Mutating a minibinder against a bacterial hydrolase

The target was a haloacid dehalogenase-like hydrolase from Aeromicrobium.

Target sequence: MSSSPRRIVMDFDGVFTTTDSTAAWLVPRLRARPLLLARAAPWLAGFALTSRRPPARTRVTRRLMDIAFSGQPADELIAELSEFGSALANDPSMTRPAAVEEARSLIAQGHEVTIVSAGMTPLIEAWARALDLPVRVCASVVSGHRGRLRWDDHCFGERKVARLAALGWREWDLVYSDSAHDLPMMRGADAVVLVDGDDALLGRLGRALPGTPVRAARW

Starting binder sequence: MSDYSDLSFEELLRRFREESERLLRSISDPEERRRLRRKFERKERKIRSSPGFREKFEALFREFLRRYGGGGDPAERSREFLRLMMALESSL

Predicted structure:
Amino acid sequence: MSSSPRRIVMDFDGVFTTTDSTAAWLVPRLRARPLLLARAAPWLAGFALTSRRPPARTRVTRRLMDIAFSGQPADELIAELSEFGSALANDPSMTRPAAVEEARSLIAQGHEVTIVSAGMTPLIEAWARALDLPVRVCASVVSGHRGRLRWDDHCFGERKVARLAALGWREWDLVYSDSAHDLPMMRGADAVVLVDGDDALLGRLGRALPGTPVRAARW
Amino acid sequence: MSDYSDLSFEELLRRFREESERLLRSISDPEERRRLRRKFERKERKIRSSPGFREKFEALFREFLRRYGGGGDPAERSREFLRLMMALESSL
Repeated sequence: MSSSPRRIVMDFDGVFTTTDSTAAWLVPRLRARPLLLARAAPWLAGFALTSRRPPARTRVTRRLMDIAFSGQPADELIAELSEFGSALANDPSMTRPAAVEEARSLIAQGHEVTIVSAGMTPLIEAWARALDLPVRVCASVVSGHRGRLRWDDHCFGERKVARLAALGWREWDLVYSDSAHDLPMMRGADAVVLVDGDDALLGRLGRALPGTPVRAARW
Repeated sequence: MSDYSDLSFEELLRRFREESERLLRSISDPEERRRLRRKFERKERKIRSSPGFREKFEALFREFLRRYGGGGDPAERSREFLRLMMALESSL
């Protein structure tokens, strides 16, 4: 009987996955649908150009994903995203076994693990179900409206902290992330695990988070 | 004081607070300082409330004091204090 449960926050893409799960779903879909690709092209360019401008990047992401969802019923898209998440869970080139084992170990010790992600909720929930991983998922909301799927709440950057606060989490013991975009979540953590980051990023986080321990993990 | 095995738990916590205050004094931004103080207070509460966490703290912090309790390079001392705090949060 060790103690009160600790609160563990883990990003999804770059921590549990080897690549961006939204892009991994999106790119083949656009390649298969030339008319959607043509409509998406300016927004793909905007996505590339807004990497350092979070409000603009959020707006571009919403438009790009709404185009990607168009022309198909919401129920069919949710099923497709769920199937993709299940497939991702079973692919060791896309899902990091070490990250899954870390989460299993934390849960076995009685700790609470929440995945906080800009990725799509139905994809990540299906991923977690396929692995039988009892985590909470706090991710970007896609919702049905008049039978169509829309990108509703983009769970990114500062929004991740607001979403955690809505769950009653204002501080957490540990955060796993691969990106400086998660500095807001890292400020709420007692310690930070940087997954597969280089020395430059580790140094940057040390300077941005004085007095908060940061270590690298290689998975 | 060269052997830290005789220090009580409360004395170890008192020295931990002293180390925490040393680190806090190095933080110039008042908002970041307040945030970090809350993190240290939270960590102390976890140490007190968890026998496993307490045992880990006692072992790690006694070793820290053996290495740095008599002085040493301030920058290295601070880095090693941060490593101790990370080790406390590690899942072992």

All structures and binding outcomes described here were computed, and none was measured.

The first candidate carried the binder mutations Ile27Leu+Arg42Glu. Ile27, in a loop, had rested on the target's Pro210, while Arg42, in helix 2, had lain against target Glu171 and formed salt bridges with Asp173 and Asp190. The target was predicted to be bound far worse than by the baseline, the best design so far. No reliable complex emerged. Glutamate probably repelled the acidic patch that arginine had complemented, although the leucine may have contributed.

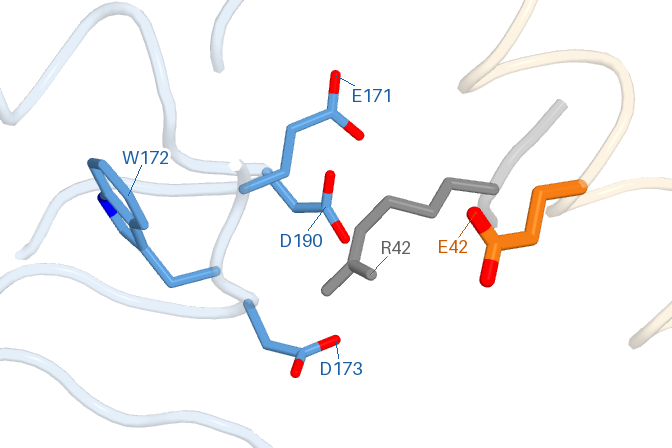
Arg42Glu near target Glu171, Asp173 and Asp190, with the old side chain gray, the new one orange and target residues blue. Dashes in these pictures mark polar contacts in a single prediction; some don't hold up in repeat predictions, and the text doesn't count them.

Next came Glu89Asn, in helix 4. The glutamate had made a salt bridge and a backbone hydrogen bond with target Arg6 and touched Ala191, while lying near the like-charged Asp173 and Asp190. The computed outcome was a large loss, with no dependable pose. Pairing with Arg6 apparently mattered more than relief from the neighboring acids.

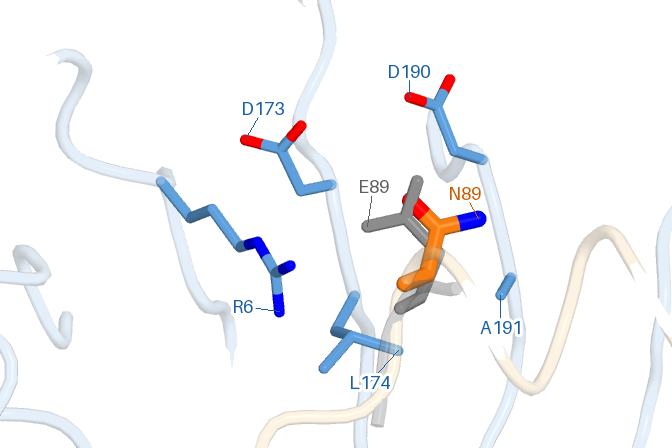
Glu89Asn beside target Arg6, Asp173, Asp190 and Ala191.

Lys46Met+Pro51Glu changed a helix 2 lysine that paired with target Asp173 and Asp190, and a helix 3 proline with no lasting target contact. The binder was expected to bind less tightly, and its position became uncertain. Methionine cannot form salt bridges, a plausible cause, though replacing the proline could also have altered the fold.

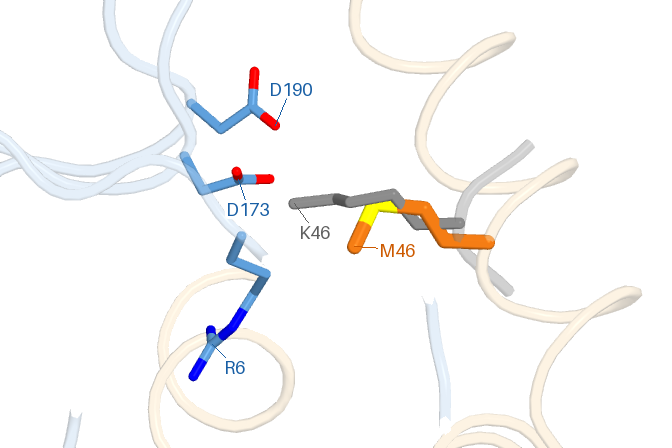
Lys46Met near target Arg6, Asp173 and Asp190.

In Met86Tyr+Ser90Glu, the original methionine of helix 4 had packed against target Ala191, Pro213, Val214 and Arg215, and the loop serine had only brushed Arg215. The predicted advantage went to the baseline. Tyr86 exchanged Val214 for Val193, and Glu90 merely grazed the target's Arg6 and Arg215. Farther away, binder Glu32 and Arg38 lost their salt bridges, suggesting that the rigid ring, or the added charge, had disturbed the binder's seating.

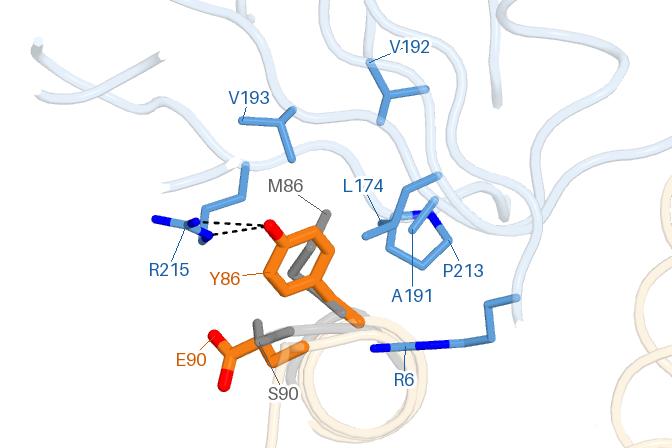
Met86Tyr+Ser90Glu near target Arg6, Ala191, Val193, Pro213 and Arg215.

Glu89His returned to the binder's partner for target Arg6. This mutation was predicted to hinder binding. Histidine kept the backbone hydrogen bond and packed against target Asp173, Leu174, Asp190 and Ala191, but formed no salt bridge, and binder Arg42 and Lys46 lost some of their charge pairing. As with asparagine, the missing negative charge was a likely cause.

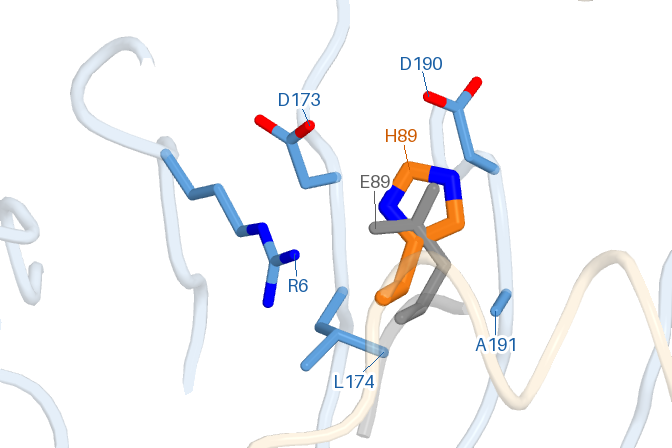
Glu89His among target Arg6, Asp173, Leu174, Asp190 and Ala191.

Glu32Arg+Arg42Glu reversed two charges on helix 2, where Glu32 had paired with target Arg187 and Arg42 with Asp173 and Asp190. The model indicated a much worse binder and could not place it reliably. Each new side chain carried the same charge as its former partners, so either could have been responsible.

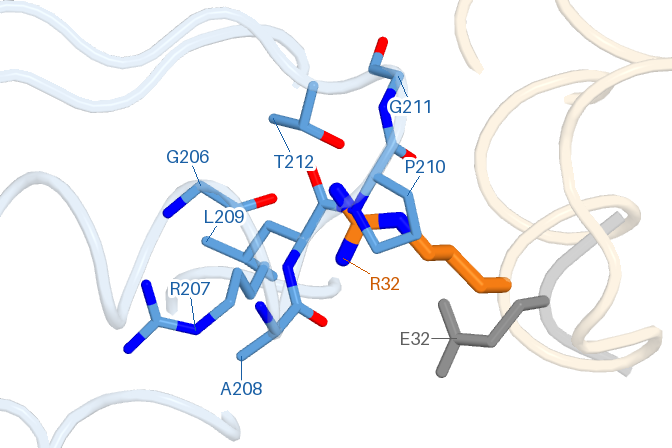
Glu32Arg laid onto the baseline pose, near target Arg207, Ala208 and Pro210.

Leu23Gly+Phe53Asp replaced a helix 1 leucine that lay on target Gly211 and a helix 3 phenylalanine that scarcely reached Arg6. The target was predicted to be bound better, and this candidate became the baseline. Gly23 made no persistent contact, but Asp53 formed a salt bridge with target Arg6 and hydrogen bonds with Ser3 and Ser4. Binder Lys43 also gained a salt bridge with target Asp190, while Arg42 gained one with Glu171 and Arg38 lost its own. Aspartate seemed to suit the polar, basic N-terminal segment, though its effect was not separated from the glycine's.

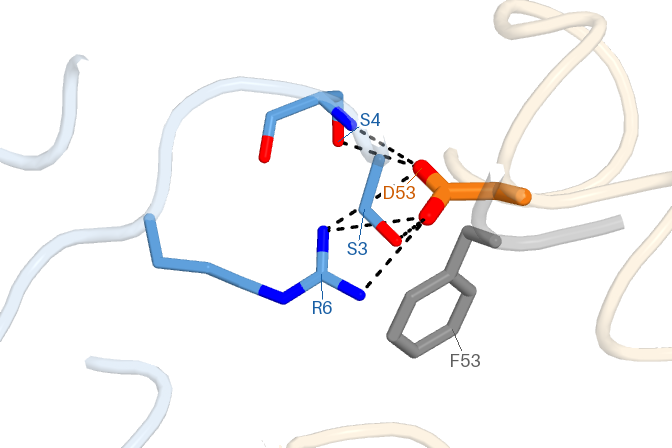
Phe53Asp beside target Ser3, Ser4 and Arg6.

Gly23Tyr+Lys39Asn followed. Gly23 had no regular partner, whereas Lys39, in helix 2, had hydrogen-bonded to target Thr212 and the backbone of Arg187 and Ala189. The computed result was a large loss, without a trustworthy pose. Asparagine was probably too short to reach these groups, and the bulky tyrosine may also have crowded the interface.

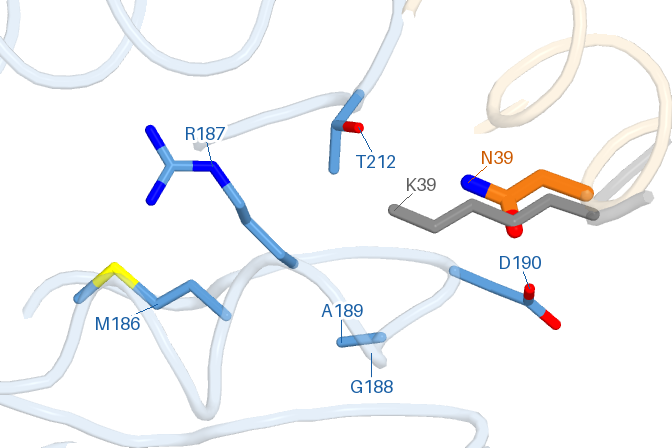
Lys39Asn near target Arg187, Ala189 and Thr212.

Lys43Arg altered a helix 2 residue that paired with target Asp190 but also lay near the positive Arg6. The binder was expected to bind more tightly, and the mutation was carried forward. Arg43 hydrogen-bonded to the backbone of target Asp190 and was no longer close to Arg6, against which binder Lys46 now packed. The broader guanidinium group probably reached a better hydrogen-bonding position, with less repulsion.

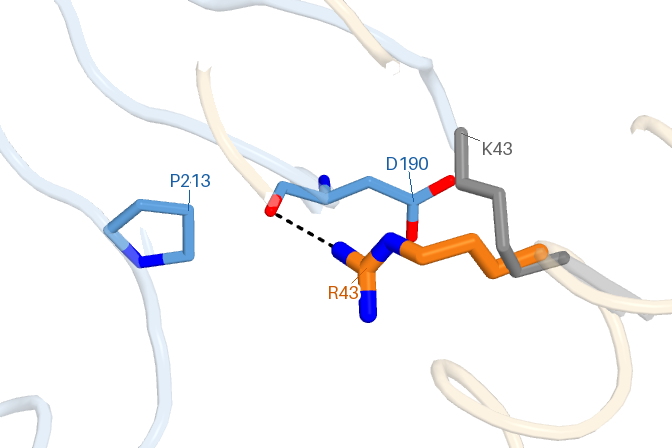
Lys43Arg beside target Asp190 and Pro213.

Arg35Leu+Asp53Glu changed a helix 2 arginine pressed against the target's like-charged Arg187, and the aspartate that engaged target Ser3, Ser4 and Arg6. The predicted advantage went to the candidate, which became the baseline. Leu35 had no stable target contact. Glu53 gave up the serine hydrogen bonds but kept the Arg6 salt bridge and packing on Ser3, and binder Arg38 regained its pairing with target Glu171. Reduced repulsion from Arg187 was a reasonable explanation, but neither mutation was tested alone.

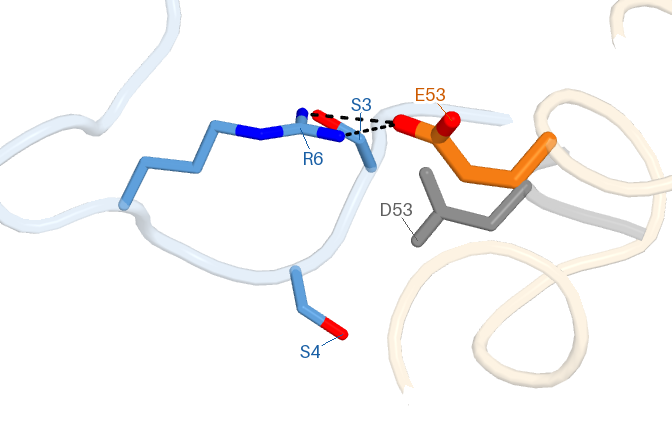
Asp53Glu beside target Ser3, Ser4 and Arg6.

Glu32Arg+Ser91Asp replaced the binder's partner for target Arg187 and a loop serine hydrogen-bonded to target Gln109. The pair was predicted to hinder binding. Arg32 bonded instead to the backbone of target Ala208, Asp91 only skimmed Ser3 and Gln109, and binder Arg38 again lost Glu171. The new hydrogen bond apparently did not repay these losses.

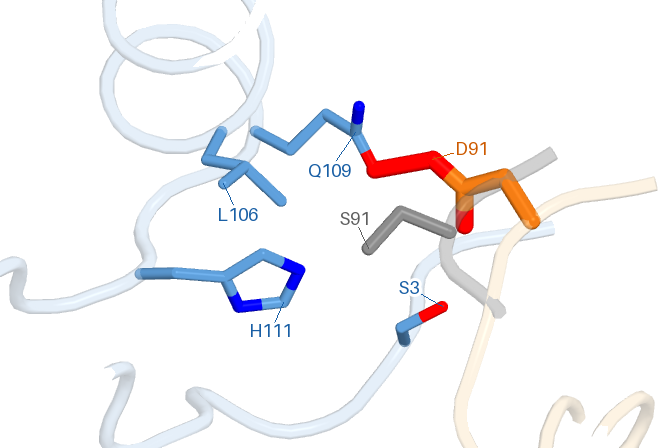
Ser91Asp near target Ser3, Gln109 and His111.

In Lys46Ala+Met86Glu, the lysine had paired with target Asp173 and Asp190 despite the nearby Arg6, and the methionine had covered Ala191 and Pro213 through Arg215. The prediction was a much worse binder, with no settled pose. Losing the salt bridges and placing a charge on a largely nonpolar surface could each have been costly.

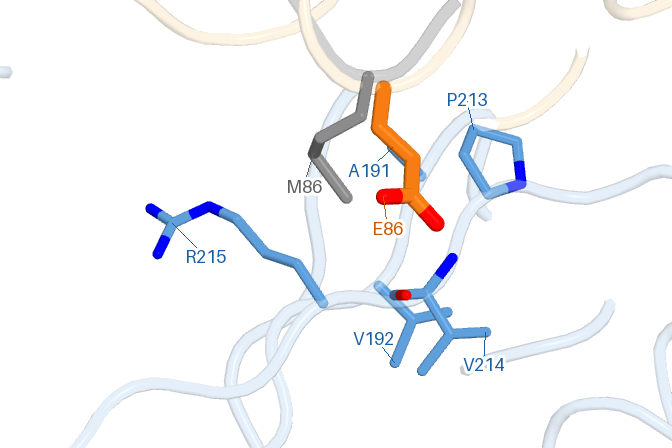
Met86Glu laid onto the baseline pose, near target Ala191, Pro213, Val214 and Arg215.

Lys46Tyr changed the binder's partner for target Asp173 and Asp190 on its own. The target was predicted to be bound far worse, and no credible complex was found. Together with the methionine and alanine candidates, this suggested that the position needed a positive charge, for which neither bulk nor a hydroxyl could substitute.

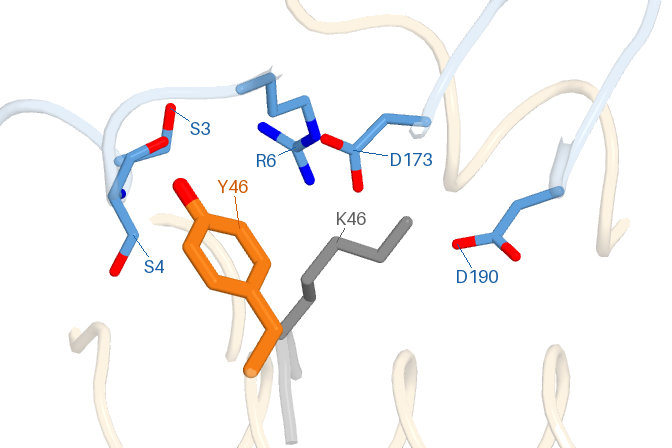
Lys46Tyr laid onto the baseline pose, near target Arg6, Asp173 and Asp190.

Glu32Met likewise tested a single binder residue, the glutamate paired with target Arg187. The computed outcome was a large loss. Met32 settled on target Pro210 and the binder shifted, so that Ile27 left Pro210, Leu36 moved from Gly211 to Pro210, and Lys39 lost its hydrogen bond to the Arg187 backbone. The salt bridge had probably helped hold helix 2 in register.

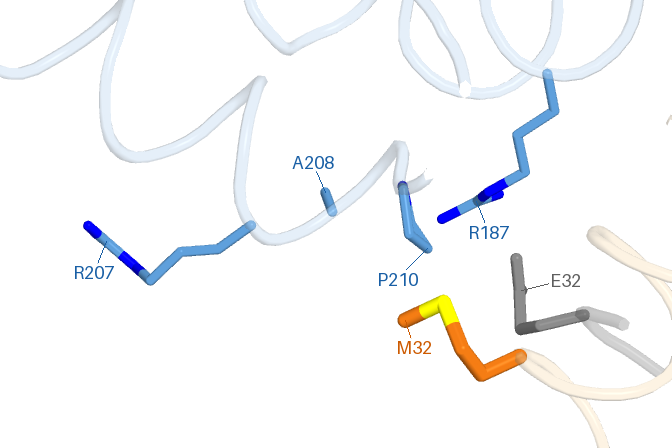
Glu32Met near target Arg187, Ala208 and Pro210.

Glu32Ala+Met86Gly truncated that same glutamate and the methionine lying across target Ala191 and Pro213 through Arg215. The binder was expected to bind far less tightly and found no clear position. Both side chains had probably served as anchors, and glycine may also have weakened helix 4.

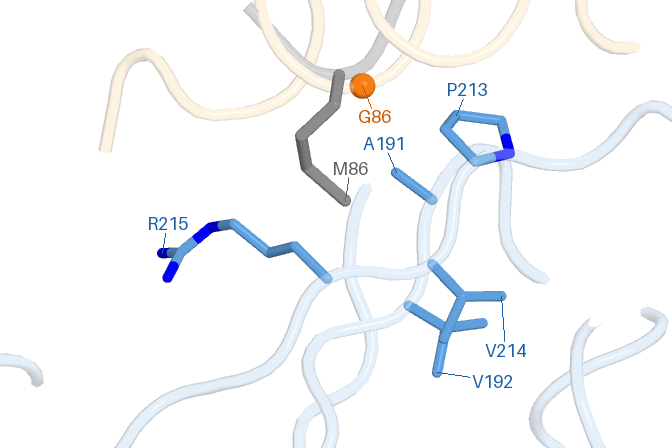
Met86Gly laid onto the baseline pose, near target Ala191, Pro213, Val214 and Arg215.

Met85Leu+Met86Lys changed adjacent helix 4 methionines, both of which had packed against target Pro213. The prediction strongly favored the baseline, and the candidate's pose was unresolved. Lysine probably suited the nonpolar surface poorly and may have repelled target Arg215, though the branched leucine could have shared the blame.

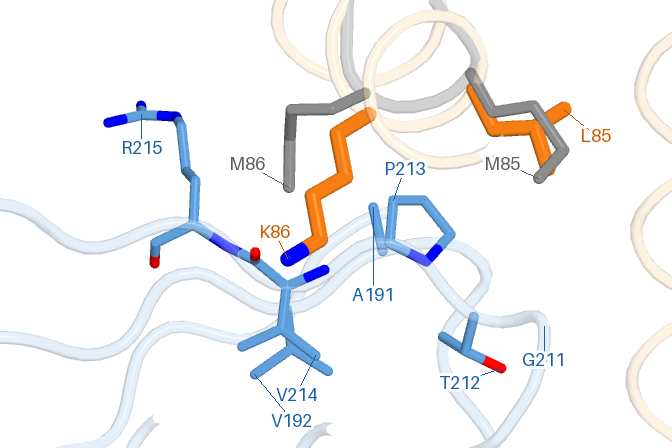
Met85Leu+Met86Lys laid onto the baseline pose, near target Ala191, Pro213 and Arg215.

The best design was therefore the Arg35Leu+Asp53Glu candidate, which differed from the start by Leu23Gly+Arg35Leu+Lys43Arg+Phe53Glu. It was predicted to bind far better than the starting binder, with a confidently modeled interface.

Final binder sequence: MSDYSDLSFEELLRRFREESERGLRSISDPEERRLLRRKFERRERKIRSSPGEREKFEALFREFLRRYGGGGDPAERSREFLRLMMALESSL

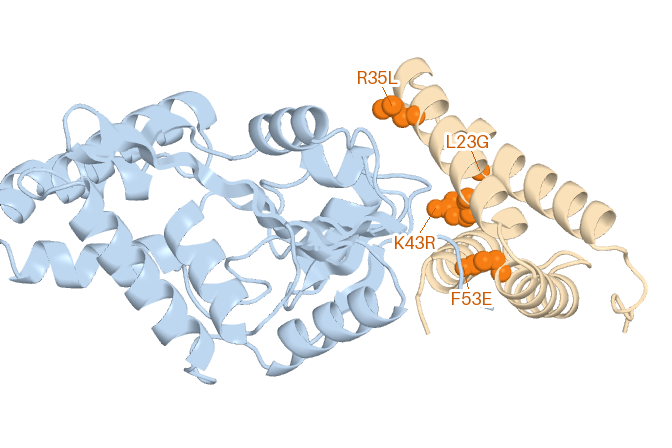
The final complex, with the target pale blue, the binder pale orange and side chains that differ from the start as orange spheres.

Overall, the predictions favored a binder whose helix 2 matched the target's charges. Arg38, Arg42 and Lys46 met the acidic patch of target Glu171, Asp173 and Asp190, while Lys39 and Arg43 offered long hydrogen-bond donors to the target backbone. Target Arg187 was best met by glutamate at binder position 32, perhaps helped by a neutral residue at 35, and target Arg6 by an acid at 53. Glutamate was also preferred at binder position 89 when tested, although its Arg6 salt bridge was absent from the final model.

The target's stretch from Pro210 to Arg215 was covered by nonpolar side chains, namely binder Ile27, Leu36, Leu82, Met85 and Met86. Every replacement of Met86 fared worse, though always alongside another mutation. The predictions argued against removing the charge at binder positions 32 or 46 and, less directly, against an acid at 42, a short side chain at 39, or a charged, tiny or aromatic residue at 86.